Client: I'm looking at the surface of Mini-circle protein that a 70-residue minibinder covers: mostly helix, with a short stretch of loop at one end. I have two sequences to start from.
Target, Mini-circle protein: MSRMTSLTMDEHGRPEPPQHGDETTSLFGFLDFLRATIRWKTEGLSTEQLHSTPLPTTMTLGGMVKHLAYVEDHWFCHVLSGGEPCSPWDAVEWQQDPDWDWNSAPDDDATQLRALWASAVETSRQRWVLFAAEHANPLDAPVERPVGGGTSARWVITHMIEEYARHCGHADLLREALDGVTGE
Starting binder: GLSDEQLAAKYSPEQLEAHARARRKFQAIIQLKELSPGGSPEVIAMIEDQTKKIMKLVEEYGISLDDVVN

Folding the sequences together gives this model.
């Protein structure tokens, strides 16, 4: 299944979701748009800005970037692909710190955070390509979770959209409070 | 490449299934190359693994490699 007709880019360099296509095209169109929204809302910020708390919440844009990098690895590399988590997630003692992704974000500068997230997204895309090659109907394929039992690849991709959409909303408010940049 | 009708005239149902599996792996190779034009060691290993799986299907089921890649 070809993934490319010519993509339309918006004014912030985000690929607009195609308005036509099969279910996979639509789901990844929205996921990629939301991935690009997180990139846009965090671009140009210094390390200090990424780790600031401009609202009455402990969430930071830097923590969000690290958290989403973890979510990418967890669902695409670990759950969907049945593989081991990639570094640094493979060494994390989640029982000792369930929020390690957020709590460790200040250990990273802006360059490290952006690279970690970008690499996670690229690996996720490669893992999806390999997963889809094993199934006539990849979205219907059963997926075993380490905790919580079986689901479908459709559920996994839809959950990724949910994760990103919720955090894009948080990012909109954090970015506006930080330096006045608005837009969705 | 061959149409679905041409493939069905040439191959048994078991061979058609193997051809479809091999074709999906070939498309994955194309997609991996598009995602990683520089060819990182990890992506090269993924492509080699898919290639081995294609060749195993081609040999086991007696389908033409040309019908998979074209």
């Amino acid at each position: 299944m070809s993934r490319m007709t010519s993509l339309t880019m918006d004014e912030h360099g985000r690929p607009e979701p195609p308005q036509h296509g099969d279910e996979t095209t639509s789901l990844f169109g929205f996921l990629d748009f939301l991935r690009a929204t997180i990139r846009w809302k965090t671009e140009g910020l210094s390390t200090e800005q990424l780790h600031s708390t401009p609202l009455p919440t402990t969430m930071t844009l830097g923590g969000m970037v690290k958290h989403l990098a973890y979510v990418e690895d967890h669902w695409f590399c670990h759950v969907l692909s049945g593989g081991e988590p990639c570094s640094p997630w493979d060494a994390v003692e989640w029982q000792q710190d369930p929020d390690w992704d957020w709590n460790s974000a200040p250990d990273d500068d802006a360059t490290q955070l952006r690279a970690l997230w970008a690499s996670a997204v690229e690996t996720s895309r490669q893992r999806w390509v390999l997963f889809a090659a094993e199934h006539a109907n990849p979205l219907d394929a059963p997926v075993e979770r380490p905790v919580g039992g079986g689901t479908s690849a459709r559920w996994v991709i839809t959950h990724m959209i949910e994760e990103y959409a919720r955090h894009c909303g948080h990012a909109d408010l954090l970015r506006e409070a930080l330096d006045g940049v608005t837009g969705e | 490449g061959l149409s679905d009708e041409q493939l069905a005239a040439k191959y048994s149902p078991e061979q058609l299934e193997a051809h479809a599996r091999a074709r999906r792996k070939f498309q994955a190779i194309i997609q991996l190359k598009e995602l990683s034009p520089g060819g990182s060691p990890e992506v090269i290993a993924m492509i080699e693994d898919q290639t081995k799986k294609i060749m195993k299907l081609v040999e086991e089921y007696g389908i033409s490699l040309d019908d998979v890649v074209n």
What does that surface offer, and how does the starting binder meet it?

Consultant: It is a mixed surface. The target's helical part offers greasy Val129 and Leu130, small Ala132 and Ala133, polar Thr123 and Gln126, and charged Glu122, Arg125 and Glu134; His135 and Ala136 follow in the loop. The binder meets it with two helices. On helix 2, Arg24 lies against Ala133, His135 and Ala136, Lys25 pairs with Glu134, Gln31 and Leu32 cover Val129, and Leu35 rests on Arg125 and Gln126. On helix 3, Val43 and Met46 reach Gln126, and Met46 and Gln50 touch Leu130. The structures and the binding effects alike are computed estimates, not measurements, and only experiments could confirm them.

Client: Take the mutant with glutamine 27 to glutamate, leucine 35 to isoleucine and glutamate 42 to lysine. How does it compare with the start?

Consultant: It ranks higher, so all three mutations enter the running best. On helix 2, Ile35 keeps Leu35's contacts with the target's Arg125 and Gln126, while residue 27 has no steady contact before or after. On helix 3, Glu42 touches nothing steadily, but Lys42 hydrogen-bonds to Thr123. Nearby, binder Ser36 gains hydrogen bonds to Glu122 and Gln126, Arg24 gains one to the backbone of Ala133, and Val43 loses Gln126. A positive charge at 42 may suit a surface that includes Glu122, but the three mutations can't be credited separately.

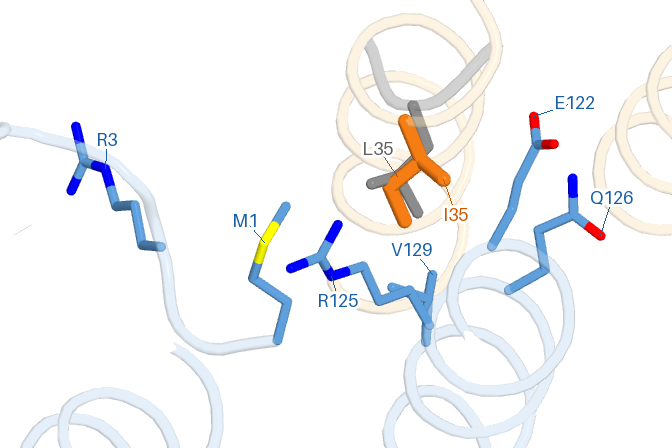
Leucine 35 to isoleucine, old side chain gray and new one orange, beside the target's Glu122, Arg125, Gln126 and Val129 in blue. The close-ups each come from a single predicted structure, whose polar contacts are dashed; a bond that most other predictions lack is treated as absent in the text.

Client: And alanine 28 to tyrosine, on helix 2?

Consultant: The calculation strongly disfavors it, and the running best stands. Ala28 only grazes the target's Val129 and Ala133. With tyrosine there, the model finds no binding pose it can trust, so no new contacts can be read. The likely reason is size: a bulky ring replaces a very small side chain close to the target.

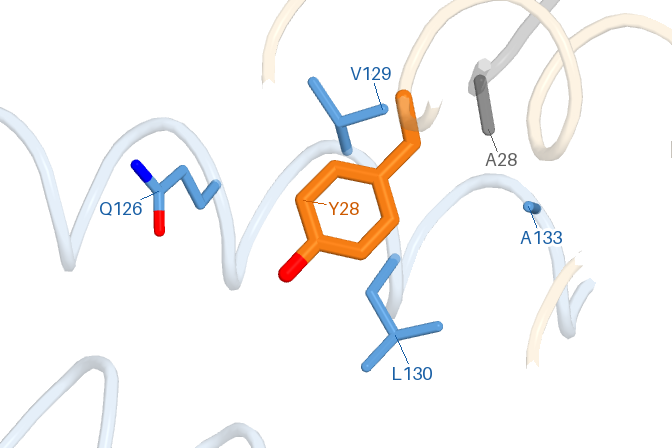
Alanine 28 to tyrosine, near the target's Val129, Leu130 and Ala133.

Client: What about the same residue type a little further along helix 2, glutamine 31 to tyrosine?

Consultant: This mutant ranks far lower, so Gln31 stays. Gln31 rests on the target's Val129. Tyr31 keeps that contact and adds Met1 and Met4, so the contacts alone don't explain the drop. Perhaps the larger ring costs more in fit than the extra touching returns.

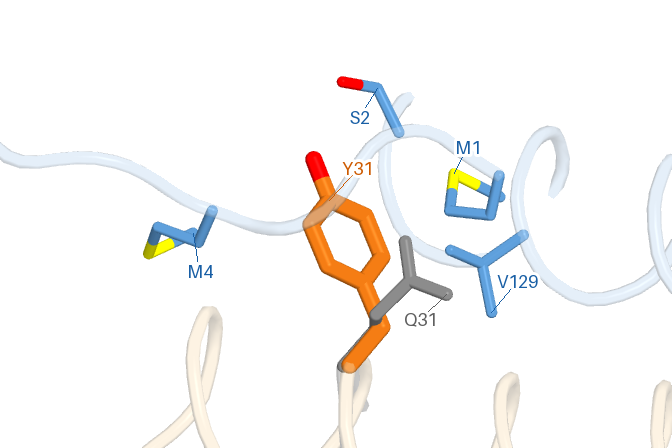
Glutamine 31 to tyrosine, with the target's Met1, Met4 and Val129.

Client: Now a triple mutant: arginine 24 to methionine, isoleucine 35 to aspartate and lysine 42 to tyrosine.

Consultant: It is expected to hurt binding badly, and none of it is carried forward. In the running best, Arg24 hydrogen-bonds to the backbone of the target's Ala133 and lies against Ala133, His135 and Ala136; Ile35 covers Arg125 and Gln126; Lys42 hydrogen-bonds to Thr123. The mutant has no dependable pose, so the fate of those contacts is unknown. Aspartate puts a charge where a greasy side chain sat, which may contribute, but the three changes can't be separated.

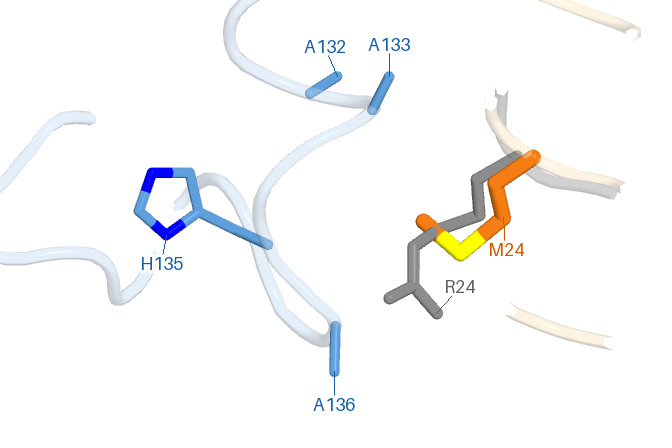
Arginine 24 to methionine, beside the target's Ala132, Ala133, His135 and Ala136.

Client: On helix 3, how does glutamine 50 to asparagine fare?

Consultant: Much worse than the running best, which is unchanged. Asn50 still touches the target's Leu130, as Gln50 does, and binder Leu32 even gains Leu130. Elsewhere, Arg24 loses Ala136 and Lys42 loses its hydrogen bond to Thr123. Asparagine has the same chemistry on a shorter side chain, so length may matter here, though these modest contact changes only partly account for so large a drop.

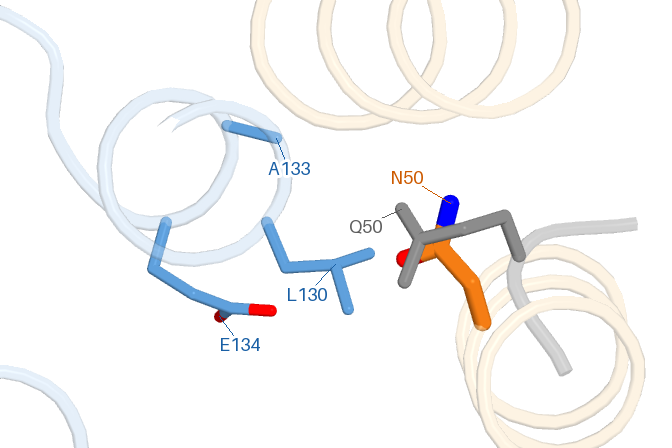
Glutamine 50 to asparagine, facing the target's Leu130, Ala133 and Glu134.

Client: Glutamate 34 to asparagine together with isoleucine 35 to alanine?

Consultant: That pair ranks far lower and is dropped. Ile35 covers the target's Arg125 and Gln126, whereas Ala35 only brushes Glu122. Residue 34 has no steady contact either way. Binder Ser36 also loses its hydrogen bonds to Glu122 and Gln126. Alanine is probably too small to fill isoleucine's place, though the asparagine could share the blame.

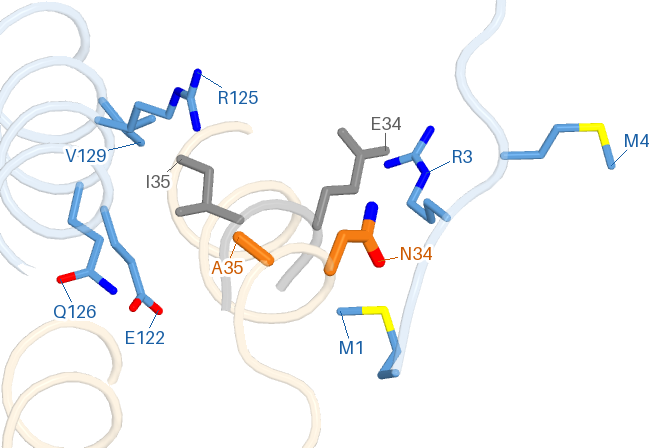
Isoleucine 35 to alanine and glutamate 34 to asparagine, with the target's Met4, Glu122, Arg125 and Gln126.

Client: Consider arginine 24 to tyrosine, alanine 28 to leucine and serine 36 to lysine.

Consultant: The calculation disfavors this mutant heavily, and the running best is kept. Before the change, Arg24 holds the backbone of the target's Ala133 and lies against Ala133, His135 and Ala136, Ala28 just grazes Val129 and Ala133, and Ser36, in the loop after helix 2, hydrogen-bonds to Glu122 and Gln126. Afterward the predicted complex is too uncertain to read. Leucine at 28 again adds bulk in a tight spot, a possible factor, but no single mutation can be blamed.

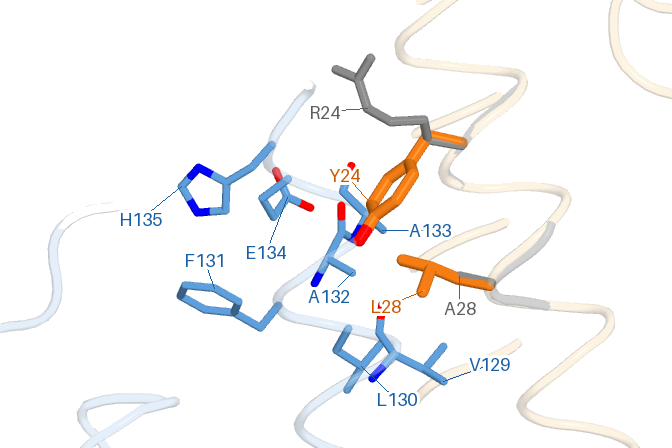
Arginine 24 to tyrosine and alanine 28 to leucine, laid onto the earlier design's pose, near the target's Val129, Ala133 and His135.

Client: Lysine 25 to histidine, also on helix 2, would touch a charge pair. What happens?

Consultant: It ranks higher, and His25 joins the running best. Lys25 forms a salt bridge with the target's Glu134; His25 gives that up and rests on Ala133 instead. This is a single mutation, so the predicted gain belongs to it. Histidine's flatter, less charged side chain may sit better against small Ala133 than lysine's long chain does.

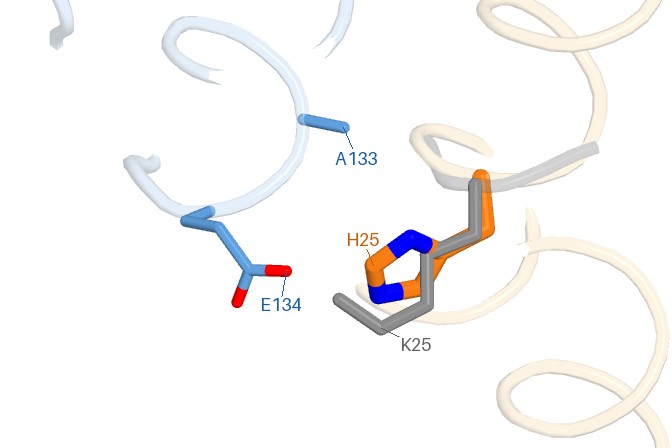
Lysine 25 to histidine, beside the target's Ala133 and Glu134.

Client: What of arginine 23 to methionine, glutamate 27 to leucine and glutamate 34 to isoleucine, all on helix 2?

Consultant: This mutant falls far below the running best and is set aside. Arg23 rests on the target's Met1, Glu27 makes slight contact with Met1, and Glu34 now lies against Met4. The new version yields no reliable pose. All three mutations swap a charged side chain for a greasy one, and that loss of charge may be what hurts, but nothing here shows which matters most.

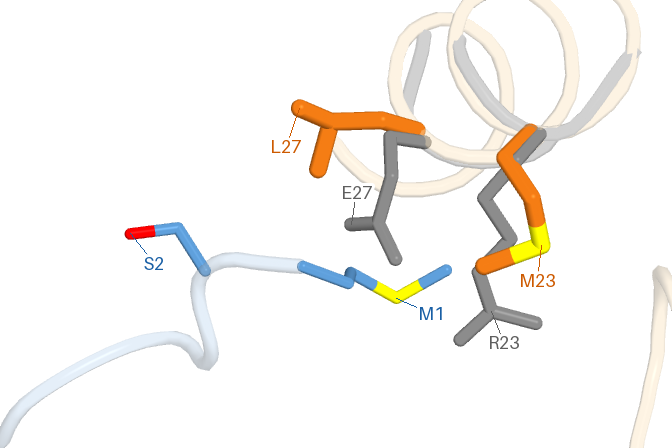
Glutamate 27 to leucine and arginine 23 to methionine, laid onto the earlier design's pose, by the target's Met1 and Ser2.

Client: Then glutamate 34 to methionine by itself?

Consultant: It ranks lower, though the drop is less severe than most here, and Glu34 stays. Glu34 touches the target's Met4, while Met34 has no steady contact at all. One might expect methionine to suit methionine, but the prediction says otherwise; losing the charge may be part of the reason.

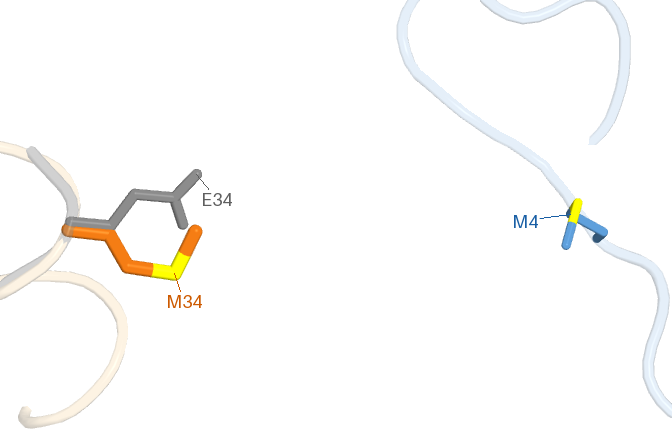
Glutamate 34 to methionine, with the target's Met4.

Client: How about arginine 23 to tyrosine, leucine 32 to glutamine and lysine 42 to methionine?

Consultant: Binding is predicted to suffer greatly, so the running best is untouched. Arg23 sits on the target's Met1, Leu32 covers Gln126 and Val129 from helix 2, and Lys42 lightly touches Thr123 and Gln126. None of the replacements can be placed with confidence. Glutamine at 32 puts a polar side chain against greasy Val129, a plausible weakness, but it arrives with two other mutations.

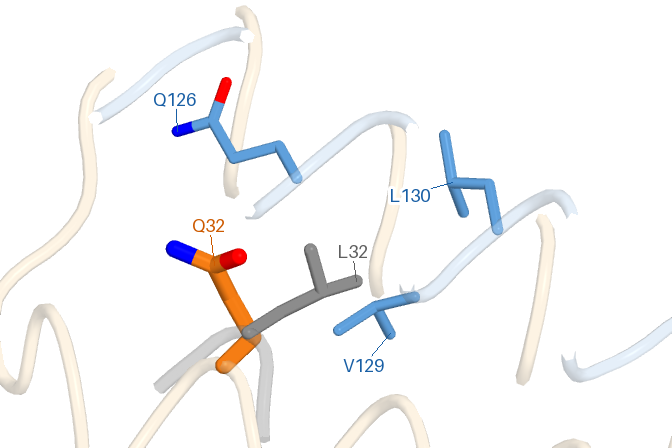
Leucine 32 to glutamine, laid onto the earlier design's pose, near the target's Gln126, Val129 and Leu130.

Client: Isoleucine 35 to methionine with methionine 46 to glutamine?

Consultant: Strongly disfavored by the calculation; both original residues remain. Ile35 covers the target's Arg125 and Gln126, and Met46, on helix 3, covers Gln126 and Leu130. The mutant's pose is too doubtful to show what replaces them. Trading greasy Met46 for polar glutamine beside Leu130 may cost contact, but the change at 35 could matter as much.

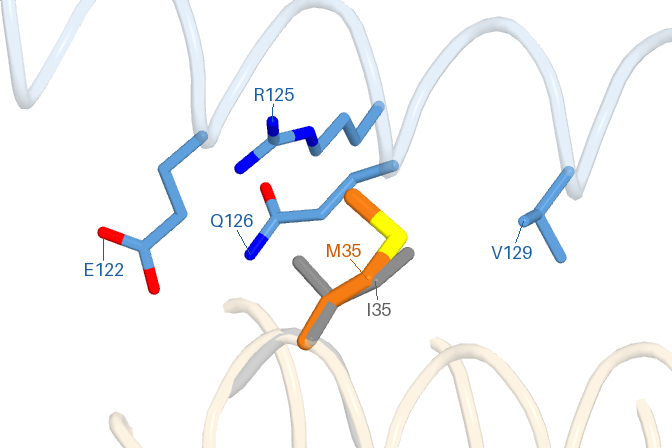
Isoleucine 35 to methionine, laid onto the earlier design's pose, by the target's Glu122, Arg125, Gln126 and Val129.

Client: Back at position 50, what does glutamine 50 to tyrosine do?

Consultant: It ranks far lower, and Gln50 is retained. Tyr50 keeps the target's Leu130 and adds Ala133, but binder Arg24 loses both its hydrogen bond to the backbone of Ala133 and its contact with that residue, and His25 loses Ala133 too. The large ring seems to take space that Arg24 and His25 were using.

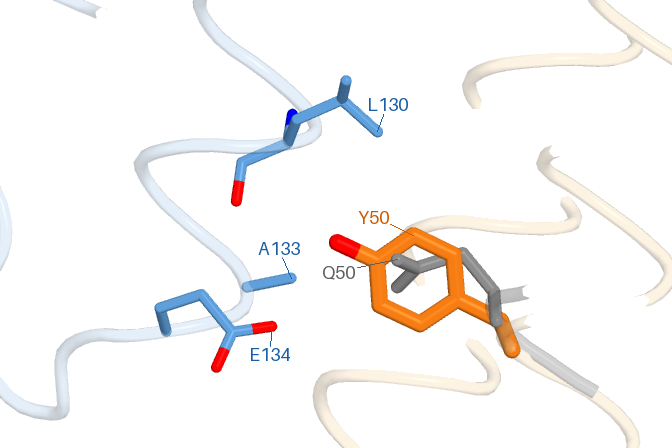
Glutamine 50 to tyrosine, facing the target's Leu130, Ala133 and Glu134.

Client: Glycine 38 to glutamate, in the loop, with glutamate 48 to isoleucine, on helix 3?

Consultant: This pair is expected to help, and both mutations join the running best. The contacts don't explain why. Gly38 touches nothing steadily, and Glu38 comes near the target's Glu122, a like charge that would normally be unwelcome. Residue 48 has no steady contact before or after. Any benefit may arise within the binder itself, and it can't be assigned to either mutation.

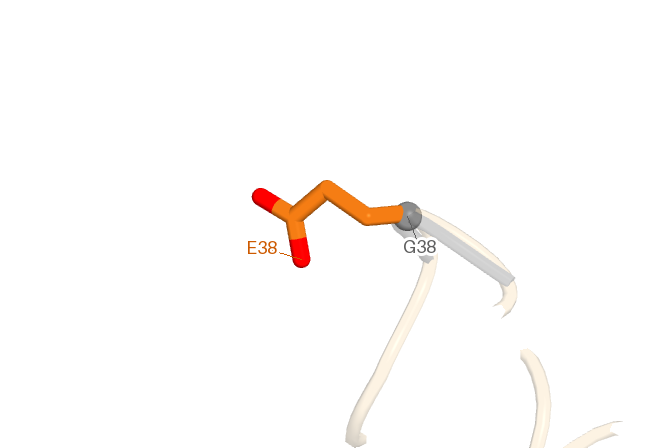
Glycine 38 to glutamate, with no target residue close enough to be drawn.

Client: Arginine 24 to tyrosine again, now with lysine 53 to arginine?

Consultant: The mutant ranks far lower and changes nothing in the running best. Arg24 holds the backbone of the target's Ala133 and lies against Ala133 and His135; Lys53, on helix 3, forms a salt bridge with Glu134. The new pose can't be trusted. Arginine keeps lysine's positive charge, so the loss of Arg24 is the more natural suspect, though that isn't isolated.

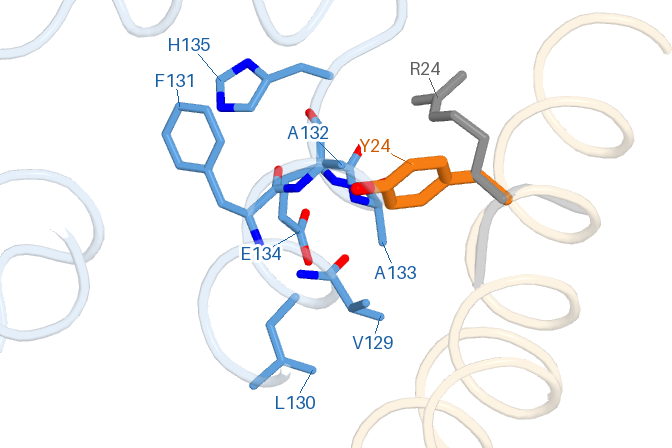
Arginine 24 to tyrosine, laid onto the earlier design's pose, near the target's Ala133, Glu134 and His135.

Client: And arginine 24 to alanine with alanine 28 to valine?

Consultant: Predicted binding drops sharply, and both mutations are discarded. Alanine is too short to replace Arg24's contacts with the target's Ala133 and His135, while valine adds bulk where Ala28 barely meets Val129 and Ala133. Either could do the harm; the model offers no firm pose to decide between them.

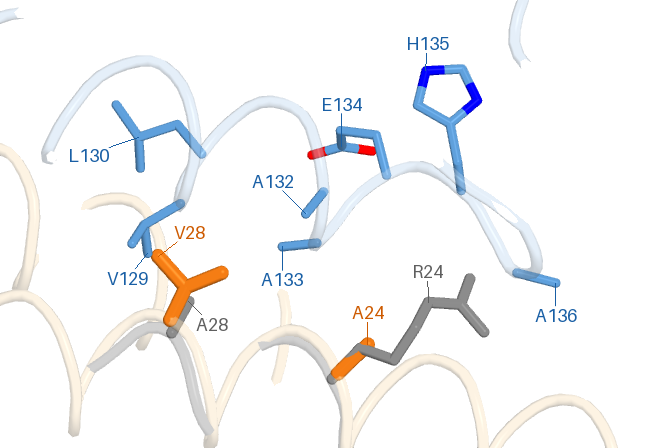
Arginine 24 to alanine and alanine 28 to valine, laid onto the earlier design's pose, by the target's Val129, Ala133 and His135.

Client: Histidine 25 to isoleucine with isoleucine 35 to aspartate?

Consultant: It sits far below the running best, which keeps His25 and Ile35. Ile25 only skims the target's Ala133 and Glu134, and Asp35 loses the steady contact with Arg125 and Gln126. Arg24 also loses His135, and Ser36 loses Glu122. Two gains, a salt bridge from binder Arg21 to Glu134 and contact between Leu32 and Leu130, don't make up for this. Asp35 probably suffers from being short and charged where a greasy side chain fits, but His25 is lost as well.

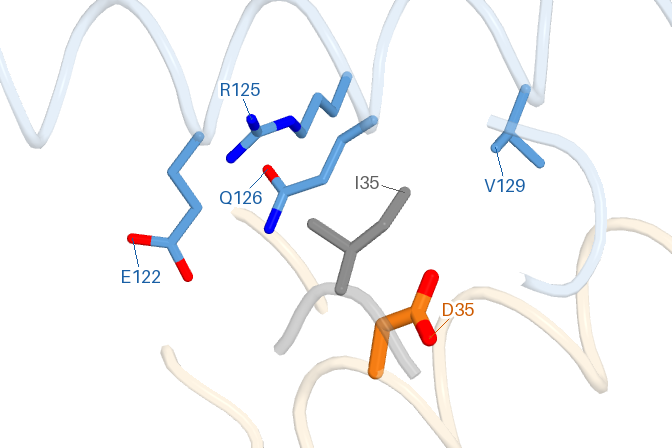
Isoleucine 35 to aspartate, with the target's Glu122, Arg125, Gln126 and Val129.

Client: Serine 36 to asparagine with lysine 53 to tyrosine?

Consultant: Heavily disfavored, so neither is adopted. Ser36 hydrogen-bonds to the target's Glu122 and Gln126, and Lys53 pairs with Glu134. No trustworthy pose emerges for the mutant. Tyrosine lacks the positive charge that pairs with Glu134, a likely cost, but asparagine at 36 may contribute.

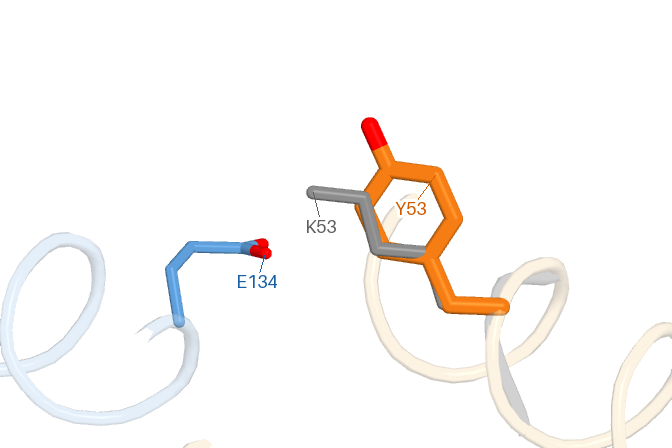
Lysine 53 to tyrosine, laid onto the earlier design's pose, beside the target's Glu134.

Client: Which design is the overall best, then?

Consultant: The one from the glycine 38 and glutamate 48 mutant, predicted to rank far higher than the start. It carries His25, Glu27, Ile35, Glu38, Lys42 and Ile48.
Final binder: GLSDEQLAAKYSPEQLEAHARARRHFEAIIQLKEISPEGSPKVIAMIIDQTKKIMKLVEEYGISLDDVVN

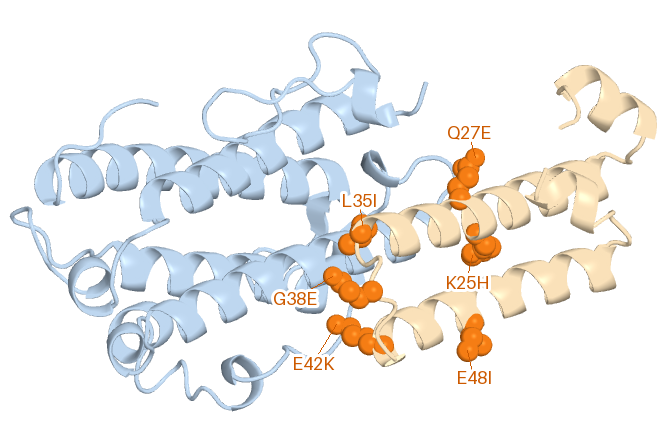
The whole final complex, target pale blue and binder pale orange, with the side chains that differ from the start as orange spheres.

Client: So what does this target want from a binder?

Consultant: The predictions favor a greasy center with polar and charged contacts around it. At 35, isoleucine does well over Arg125 and Gln126; alanine, aspartate and methionine all appear in losing mutants, though always with other changes. Leu32 and Met46 cover Gln126 with Val129 or Leu130, and polar glutamine looks unpromising at either, again only in combination.

Position 28 favors a small residue. Tyrosine alone fails there, and leucine and valine fail in company. Position 50 favors glutamine's exact size, since shorter asparagine and larger tyrosine each lose alone. Gln31 is also better left than made tyrosine, even though tyrosine touches more.

Near Ala133, keep arginine at 24: methionine, tyrosine and alanine all sit in losing mutants. Histidine at 25 is favored over lysine, despite the lost salt bridge. Ser36 for Glu122 and Gln126, Lys42 for Thr123 and Lys53 for Glu134 are worth keeping, though their replacements were never tested alone. Glu34 is favored over methionine.

Above all, avoid bulk where the fit is close, and don't judge a mutation by its number of contacts: some mutants gain contacts and still rank far lower.